Q: The target is a bacterial cyclic nucleotide-binding domain-containing protein.

Target sequence: MGASNKNPDLLKKVYLFNDLTQPELEKILALAYEKAYEKESAVFQEGEIGDAFYIVDQGQVRISTMVPGVGEEALKILRPGDYFGEMALIDDFPRSAAAIAHEGEVKLLAIYKRDFKKLMAEDKEMAYKLMAVFIKTLSTRLRDTNDKLKNIFAIAKSF

Starting minibinder: SDEDEYFNLWFAAHRLTDAVSDFADAGVLNAAHKKSFRDELSDLIKKIEKHIKEAKDLSSDSKAFLREVASRLKIMHSLQKAL

Structure prediction before any mutation:
């Protein structure tokens, strides 16, 4: 068996995996595929049905959308240790933005929905832990986003 | 199942909330995006309220959580409309 370049410490940065033990993280890592993308190639396009979750190992990923009359607008730049597309593991909704290799080659770990769902079916304790994290954090994310919008509204109103 | 739909509604709420947050942070909300987000919020709120009303195998704690989620999504919808 050849040496693996997969970095298990990358998985520890993924919020969804916060409550997993080291053996559980190793099960997730065993599903991961190393993927490389050339500068400006798309990891996925806006509107695609997602089938994988990605963690940035090397390089940068630009999350972007097409804005009518303007063109491509970058929403955020992801760096090593960041992750994206995680909802594709559990839903069938189209990608709301494109993911593109930004300013150079990008190396990612990809975890495919089919493999992830099989693992969750086989390890119910792990599946429960993952879902509990989602339950725990959604209220906070909703509140934080509403606070952001309230701040934008307050600034606009003061002018 | 009622549990499956419960999880689908969670994920829809999480995904939509993250998209709104990302667009707000980037400062790229245009009229088309704001309308799209308002439409998605309205549709999701209706689905959540329908599931709370009709689900037979969903615990009272899960229904209470969905009510909280719907309430916060309604605030988000109102703020999108005001912007």
């Amino acid at each position: 068996m050849g040496a693996s370049n997969k970095n298990p410490d990358l998985l520890k940065k993924v919020y969804l995996f916060n409550d997993l033990t080291q053996p559980e993280l190793e099960k997730i890592l065993a599903l991961a595929y190393e993927k490389a993308y050339e500068k400006e190639s798309a990891v996925f396009q806006e509107g695609e049905i997602g089938d994988a979750f990605y963690i940035v190992d090397q390089g940068q990923v630009r999350i972007s959308t097409m804005v009518p009359g303007v063109g491509e607008e970058a929403l955020k730049i992801l760096r090593p240790g960041d992750y994206f597309g995680e909802m594709a593991l559990i839903d069938d909704f189209p990608r709301s933005a494109a993911a593109i290799a930004h300013e150079g080659e990008v190396k990612l770990l990809a975890i495919y929905k089919r493999d992830f769902k099989k693992l969750m079916a086989e390890d119910k304790e792990m599946a429960y832990k993952l879902m509990a994290v989602f339950i725990k954090t959604l209220s906070t994310r909703l509140r934080d986003t509403n606070d952001k919008l309230k701040n934008i509204f307050a600034i606009a109103k003061s002018f | 199942s009622d549990e499956d739909e419960y999880f689908n509604l969670w994920f829809a709420a999480h995904r939509l909330t993250d998209a709104v947050s990302d667009f707000a942070d980037a400062g790229v909300l245009n009229a088309a995006h704001k309308k799209s987000f308002r439409d998605e919020l309205s549709d999701l709120i209706k689905k959540i309220e329908k599931h709370i009303k009709e689900a037979k195998d969903l615990s009272s704690d899960s229904k209470a959580f969905l009510r909280e989620v719907a309430s916060r999504l309604k605030i988000m919808h109102s703020l999108q409309k005001a912007l």

All structures and effects on binding here are computed, not measured.

What do F65N, R72Y and L79H do together in the binder?

A: Predicted binding is much weaker. All three sit in helix 3, where F65 rests on target L138, R72 meets L142 and N146, and L79 lies against N146, L149 and K150. The variant cannot be placed reliably, so its contacts are unknown. Making two hydrophobic positions polar may be the cost, but no single substitution can be blamed.

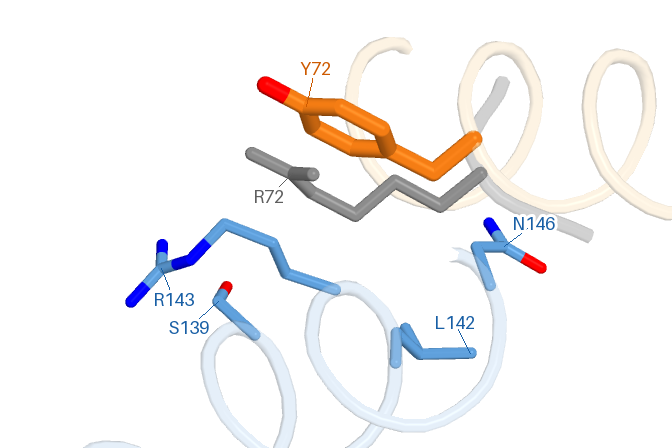
R72Y laid onto the starting pose near target S139, L142, R143 and N146, with the old side chain gray, the new one orange and target residues blue. In every panel, a dashed line is a polar contact in that particular model; the text goes by what most predictions agree on, which may be fewer bonds.

Q: What about H33A in helix 2?

A: It ranks far lower, so the starting design remains the parent sequence, the best so far and the basis for the next variant. Binder H33 only grazes target T65, M66 and V67, yet with alanine there is no dependable pose. Such light contacts do not explain the drop.

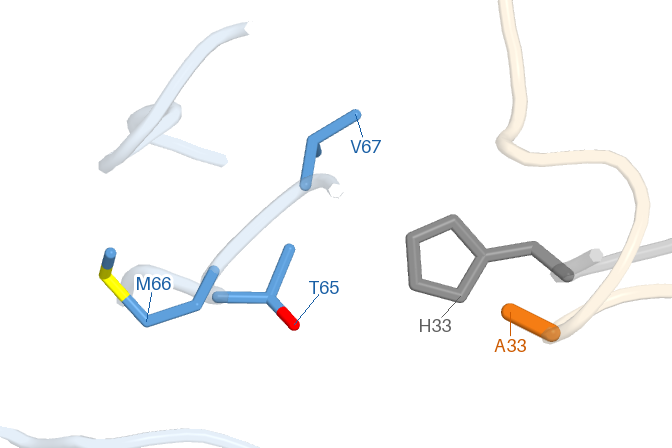
H33A overlaid on the parent pose, beside target T65, M66 and V67.

Q: How does the combination of L73Y, I75F and L79Y fare?

A: It is expected to reduce affinity sharply. Along binder helix 3, L73 touches target L142, I75 touches N146, and L79 reaches N146, L149 and K150. The variant's position is uncertain. Three aromatic rings may be too bulky for this seam between helices.

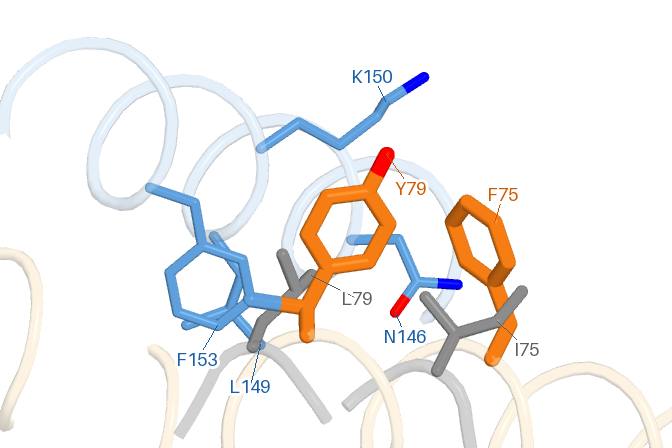
L79Y and I75F with target N146, L149, K150 and F153.

Q: And A26I in helix 1?

A: Predicted binding is far weaker. Binder A26 sits against target L75, and the isoleucine variant finds no convincing placement. Both side chains are hydrophobic, so the likely issue is size: a branched chain may not fit where a methyl group does.

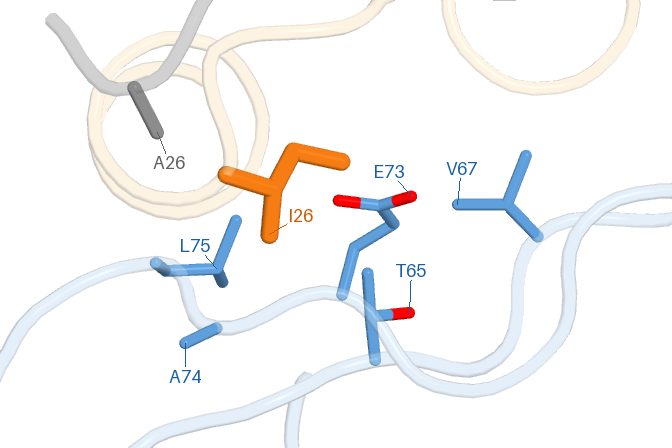
A26I overlaid on the parent pose, near target T65, V67, E73 and L75.

Q: What happens with D18N?

A: The variant ranks much lower. D18, in binder helix 1, forms a salt bridge with target R141 while lying near the like charge of E86. Asparagine has a similar shape but no charge, and gives no reliable pose. The attraction to R141 seems to outweigh any repulsion from E86.

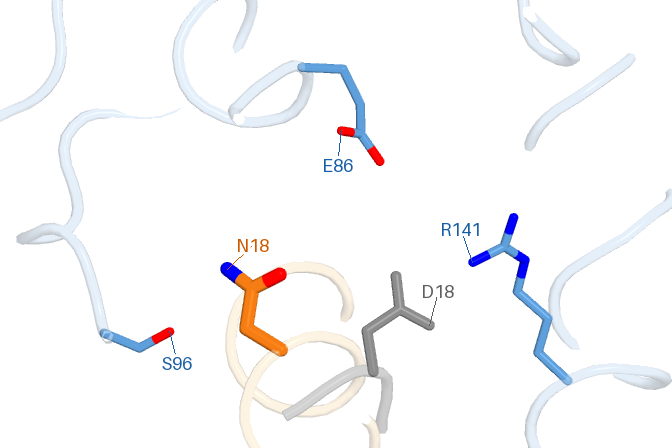
D18N overlaid on the parent pose, with target E86, S96 and R141.

Q: What do F7I, V20S and D25K do as a set?

A: They are expected to reduce affinity greatly. In binder helix 1, F7 contacts target M131, V20 contacts T145 and L149, and D25 pairs with the charge of K148. The new arrangement is unresolved. Lysine could repel K148, and the other substitutions shed hydrophobic surface, but their effects cannot be separated.

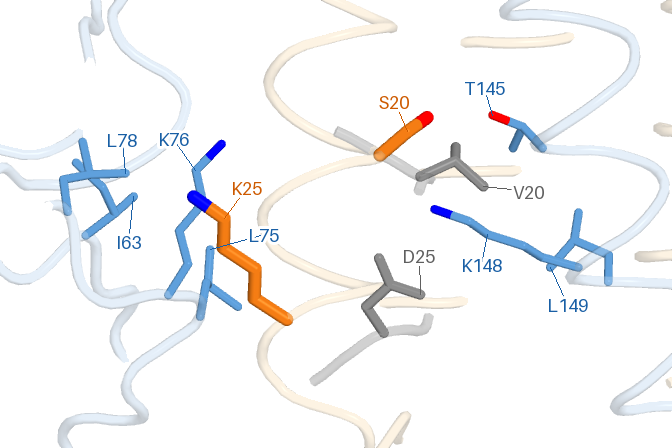
V20S and D25K overlaid on the parent pose, near target L75, K76, T145, K148 and L149.

Q: How about F11Y, S21M and V28L?

A: Predicted binding is much weaker. Binder F11 nestles among target M87, I90, M131 and F134, S21 hydrogen-bonds to K148, and the loop residue V28 touches E73. No trustworthy pose emerges. A hydroxyl in a hydrophobic patch or the loss of serine's hydrogen bond could each contribute.

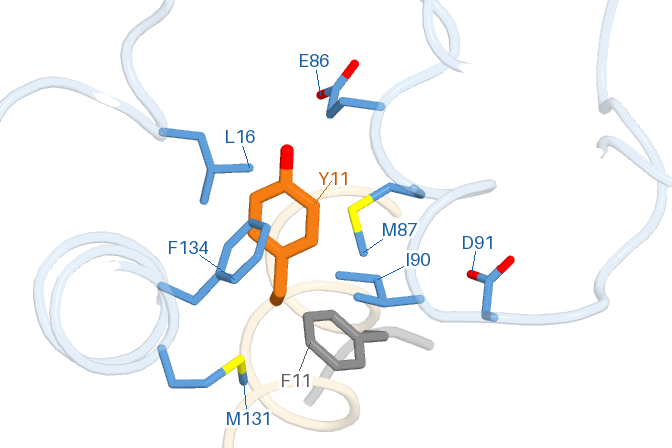
F11Y overlaid on the parent pose, among target M87, I90, M131 and F134.

Q: What comes of H14M, A19R and H33A together?

A: Predicted binding is much stronger, and this variant becomes the parent sequence. Binder M14 keeps histidine's contacts with target M87, L138 and R141 and adds T137. R19 lies against target S96, which alanine scarcely reached, and A33 now meets target P68. Binder F23 and V28 also gain target V67, while N30 hydrogen-bonds to the P68 backbone.

Flexible, nonpolar methionine plausibly suits its largely hydrophobic surroundings, and arginine offers reach, though neither is isolated here. Since H33A alone ranks far lower, its effect either depends on its companions or is outweighed by them.

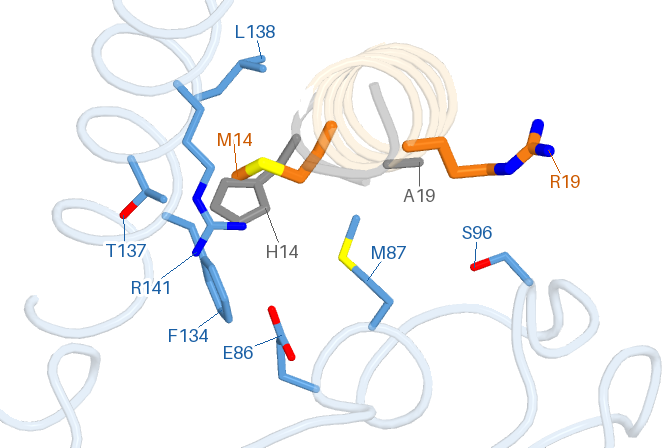
H14M and A19R with target M87, S96, T137, L138 and R141.

Q: On that parent sequence, what does N30R do?

A: It ranks far lower. N30, in the loop after binder helix 1, supplies the hydrogen bond to the backbone of target P68. With arginine the complex cannot be modelled with confidence, perhaps because the longer chain cannot reproduce that close interaction.

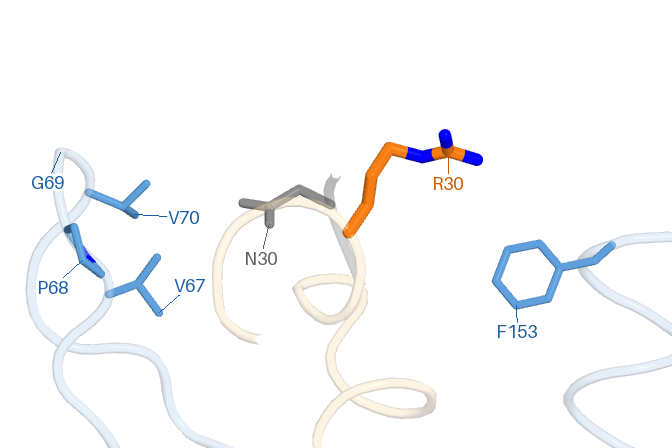
N30R near target V67, P68, G69, V70 and F153.

Q: And R19S?

A: Predicted binding is weaker. Binder R19 leans on target S96, whereas serine makes no lasting contact. The salt bridge from binder R15 to target D91 also goes, as do the contacts of F23 with target T65 and V67. This suggests that arginine's reach helps seat the surrounding helix.

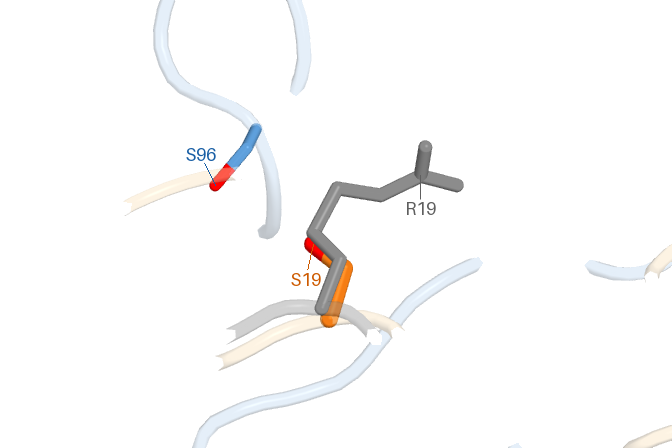
R19S beside target S96.

Q: What is the effect of A33W?

A: It is expected to reduce affinity. Binder A33 touches target P68, but tryptophan finds no stable partner. Binder F23 and V28 lose target V67, and R15 loses its bridge to D91. The large ring may keep this target loop from settling close.

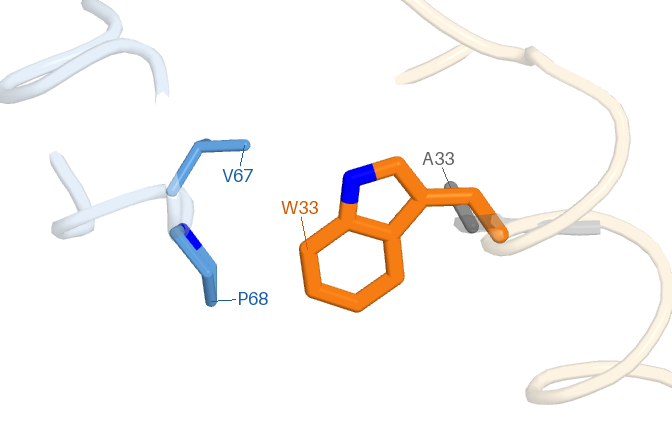
A33W with target V67 and P68.

Q: How does E68K in helix 3 compare?

A: It ranks far below the parent sequence. Binder E68 only brushes target S139 in that design, and the lysine variant has no well-defined placement. Reversing the charge may matter, but the contacts do not account for the result.

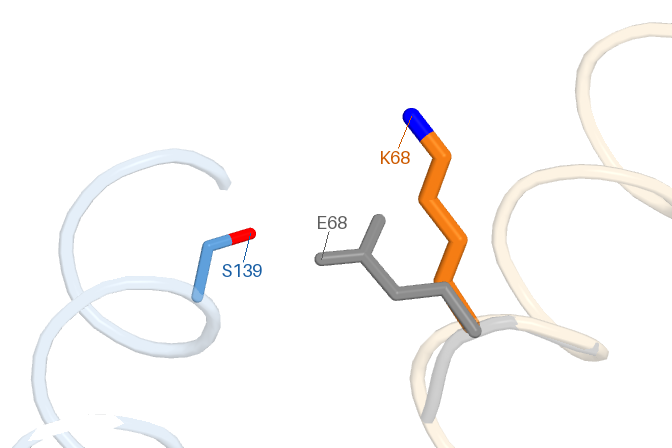
E68K overlaid on the parent pose, beside target S139.

Q: What about E68N with L73G and A82L?

A: Predicted binding is far weaker. Besides the faint contact of binder E68 with target S139, L73 rests on target L142 and A82 on F153. The variant's contacts cannot be assigned. Glycine removes a hydrophobic side chain and tends to loosen helices, and leucine might crowd F153, but any of the three could be responsible.

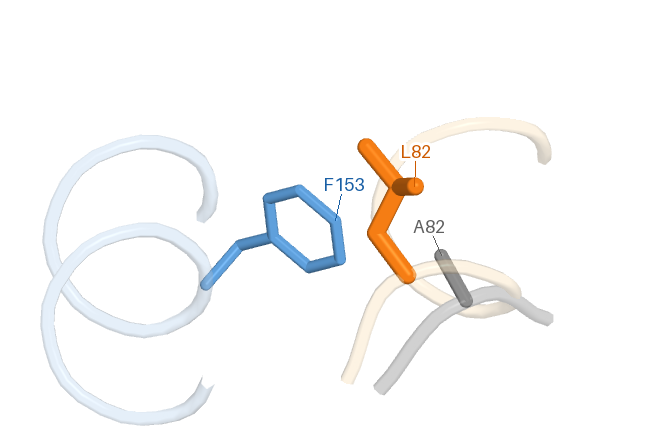
A82L overlaid on the parent pose, next to target F153.

Q: What does D22A do?

A: This substitution is expected to reduce affinity substantially. D22, in binder helix 1, forms a salt bridge with target K76, while alanine just touches L75. Binder A26 also loses L75, and N30 and A32 lose target P68. The charge pair appears to anchor this end of the helix and the loop beyond it.

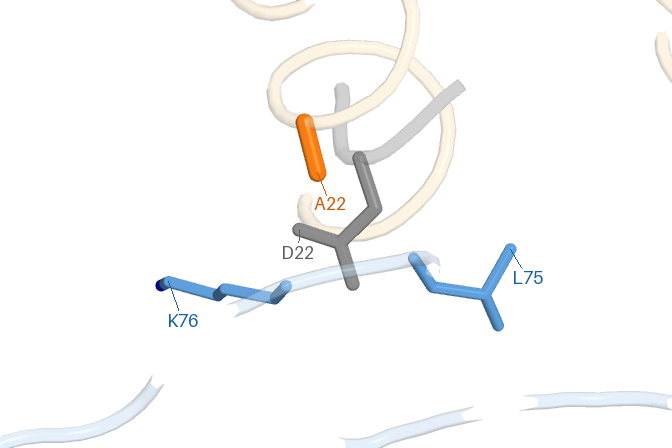
D22A with target L75 and K76.

Q: And V28L on its own?

A: Predicted binding is stronger, and V28L joins the parent sequence. In the binder's loop, valine contacts target V67, while leucine spans both V67 and E73, probably through its extra length. Binder A12 also gains target F93, and M76 gains a backbone hydrogen bond to N146. The same substitution appeared earlier with F11Y and S21M, a reminder that a group's low rank need not apply to each member.

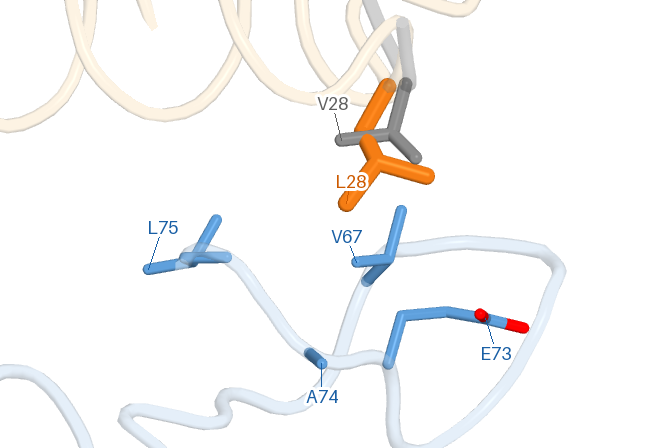
V28L with target V67, E73, A74 and L75.

Q: How does F11V fare from there?

A: It ranks lower. F11, in binder helix 1, contacts target M87, I90, D91 and F134, but valine reaches only D91 and F93. The backbone hydrogen bond of binder M76 is lost, as is the contact of L83 with target L149. Valine is presumably too short to fill the hydrophobic patch.

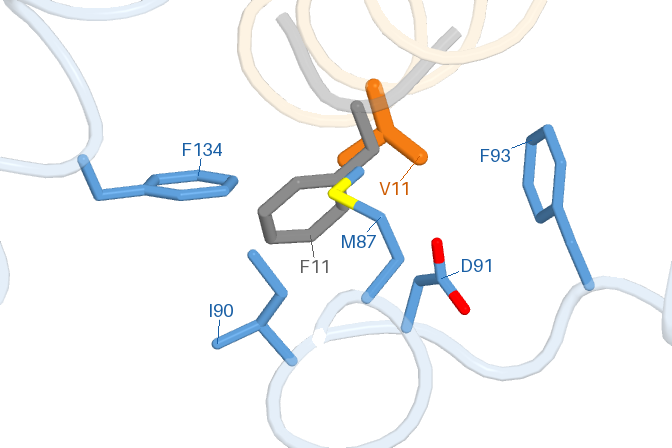
F11V among target M87, I90, D91, F93 and F134.

Q: What happens with W10L?

A: It is expected to enhance affinity greatly, and it is carried forward. In binder helix 1, tryptophan lies on target F134, I135 and L138, and leucine keeps F134 and L138. Other binder residues gain contacts: F11 with target M131, M14 with Y15, and F65 with S139. The smaller side chain may let its neighbors fit more snugly.

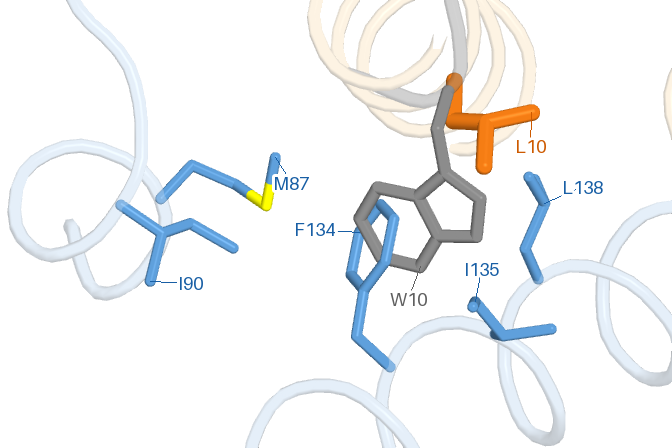
W10L with target M87, I90, F134, I135 and L138.

Q: Which design ranks highest overall?

A: The one carrying W10L, H14M, A19R, V28L and H33A. Its predicted binding is much stronger than the starting design's, and its interface is modelled with confidence.

Final sequence: SDEDEYFNLLFAAMRLTDRVSDFADAGLLNAAAKKSFRDELSDLIKKIEKHIKEAKDLSSDSKAFLREVASRLKIMHSLQKAL

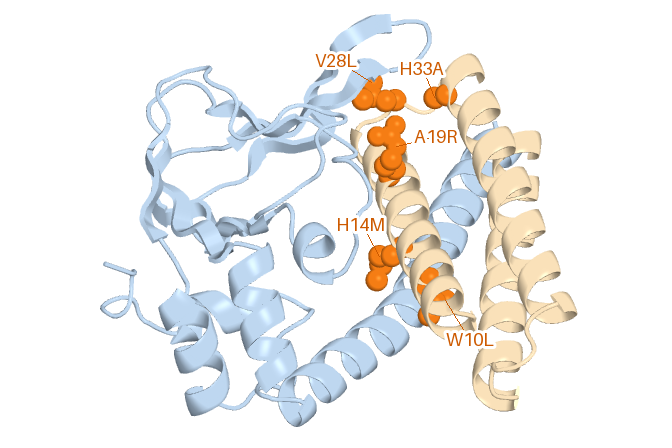
The whole final complex, with the target pale blue, the binder pale orange and side chains that differ from the start as orange spheres.

Q: What does this target want from a binder?

A: The predictions favor a well-fitted hydrophobic face on binder helix 1 against target M87, I90, M131, F134 and L138. That means leucine over tryptophan at 10, phenylalanine over valine at 11, and methionine at 14, though methionine is introduced only in combination. They also favor aspartates at binder 18 and 22, paired with target R141 and K76, and the long arginine at 19 reaching S96.

Around target V67, P68 and L75, the preferred binder has alanine at 26, leucine at 28 and a hydrogen-bonding asparagine at 30. Alanine at 33 is supported only alongside M14 and R19. Binder helix 3 covers the target helix from I135 to F153 with mostly nonpolar side chains, including F65, L73, I75 and L79, although the evidence for these comes from grouped substitutions.

The predictions argue against neutralizing binder D18 or D22, reversing the charge at 68, shortening the side chain at 11 or 19, and adding bulk at 26, 30 or 33.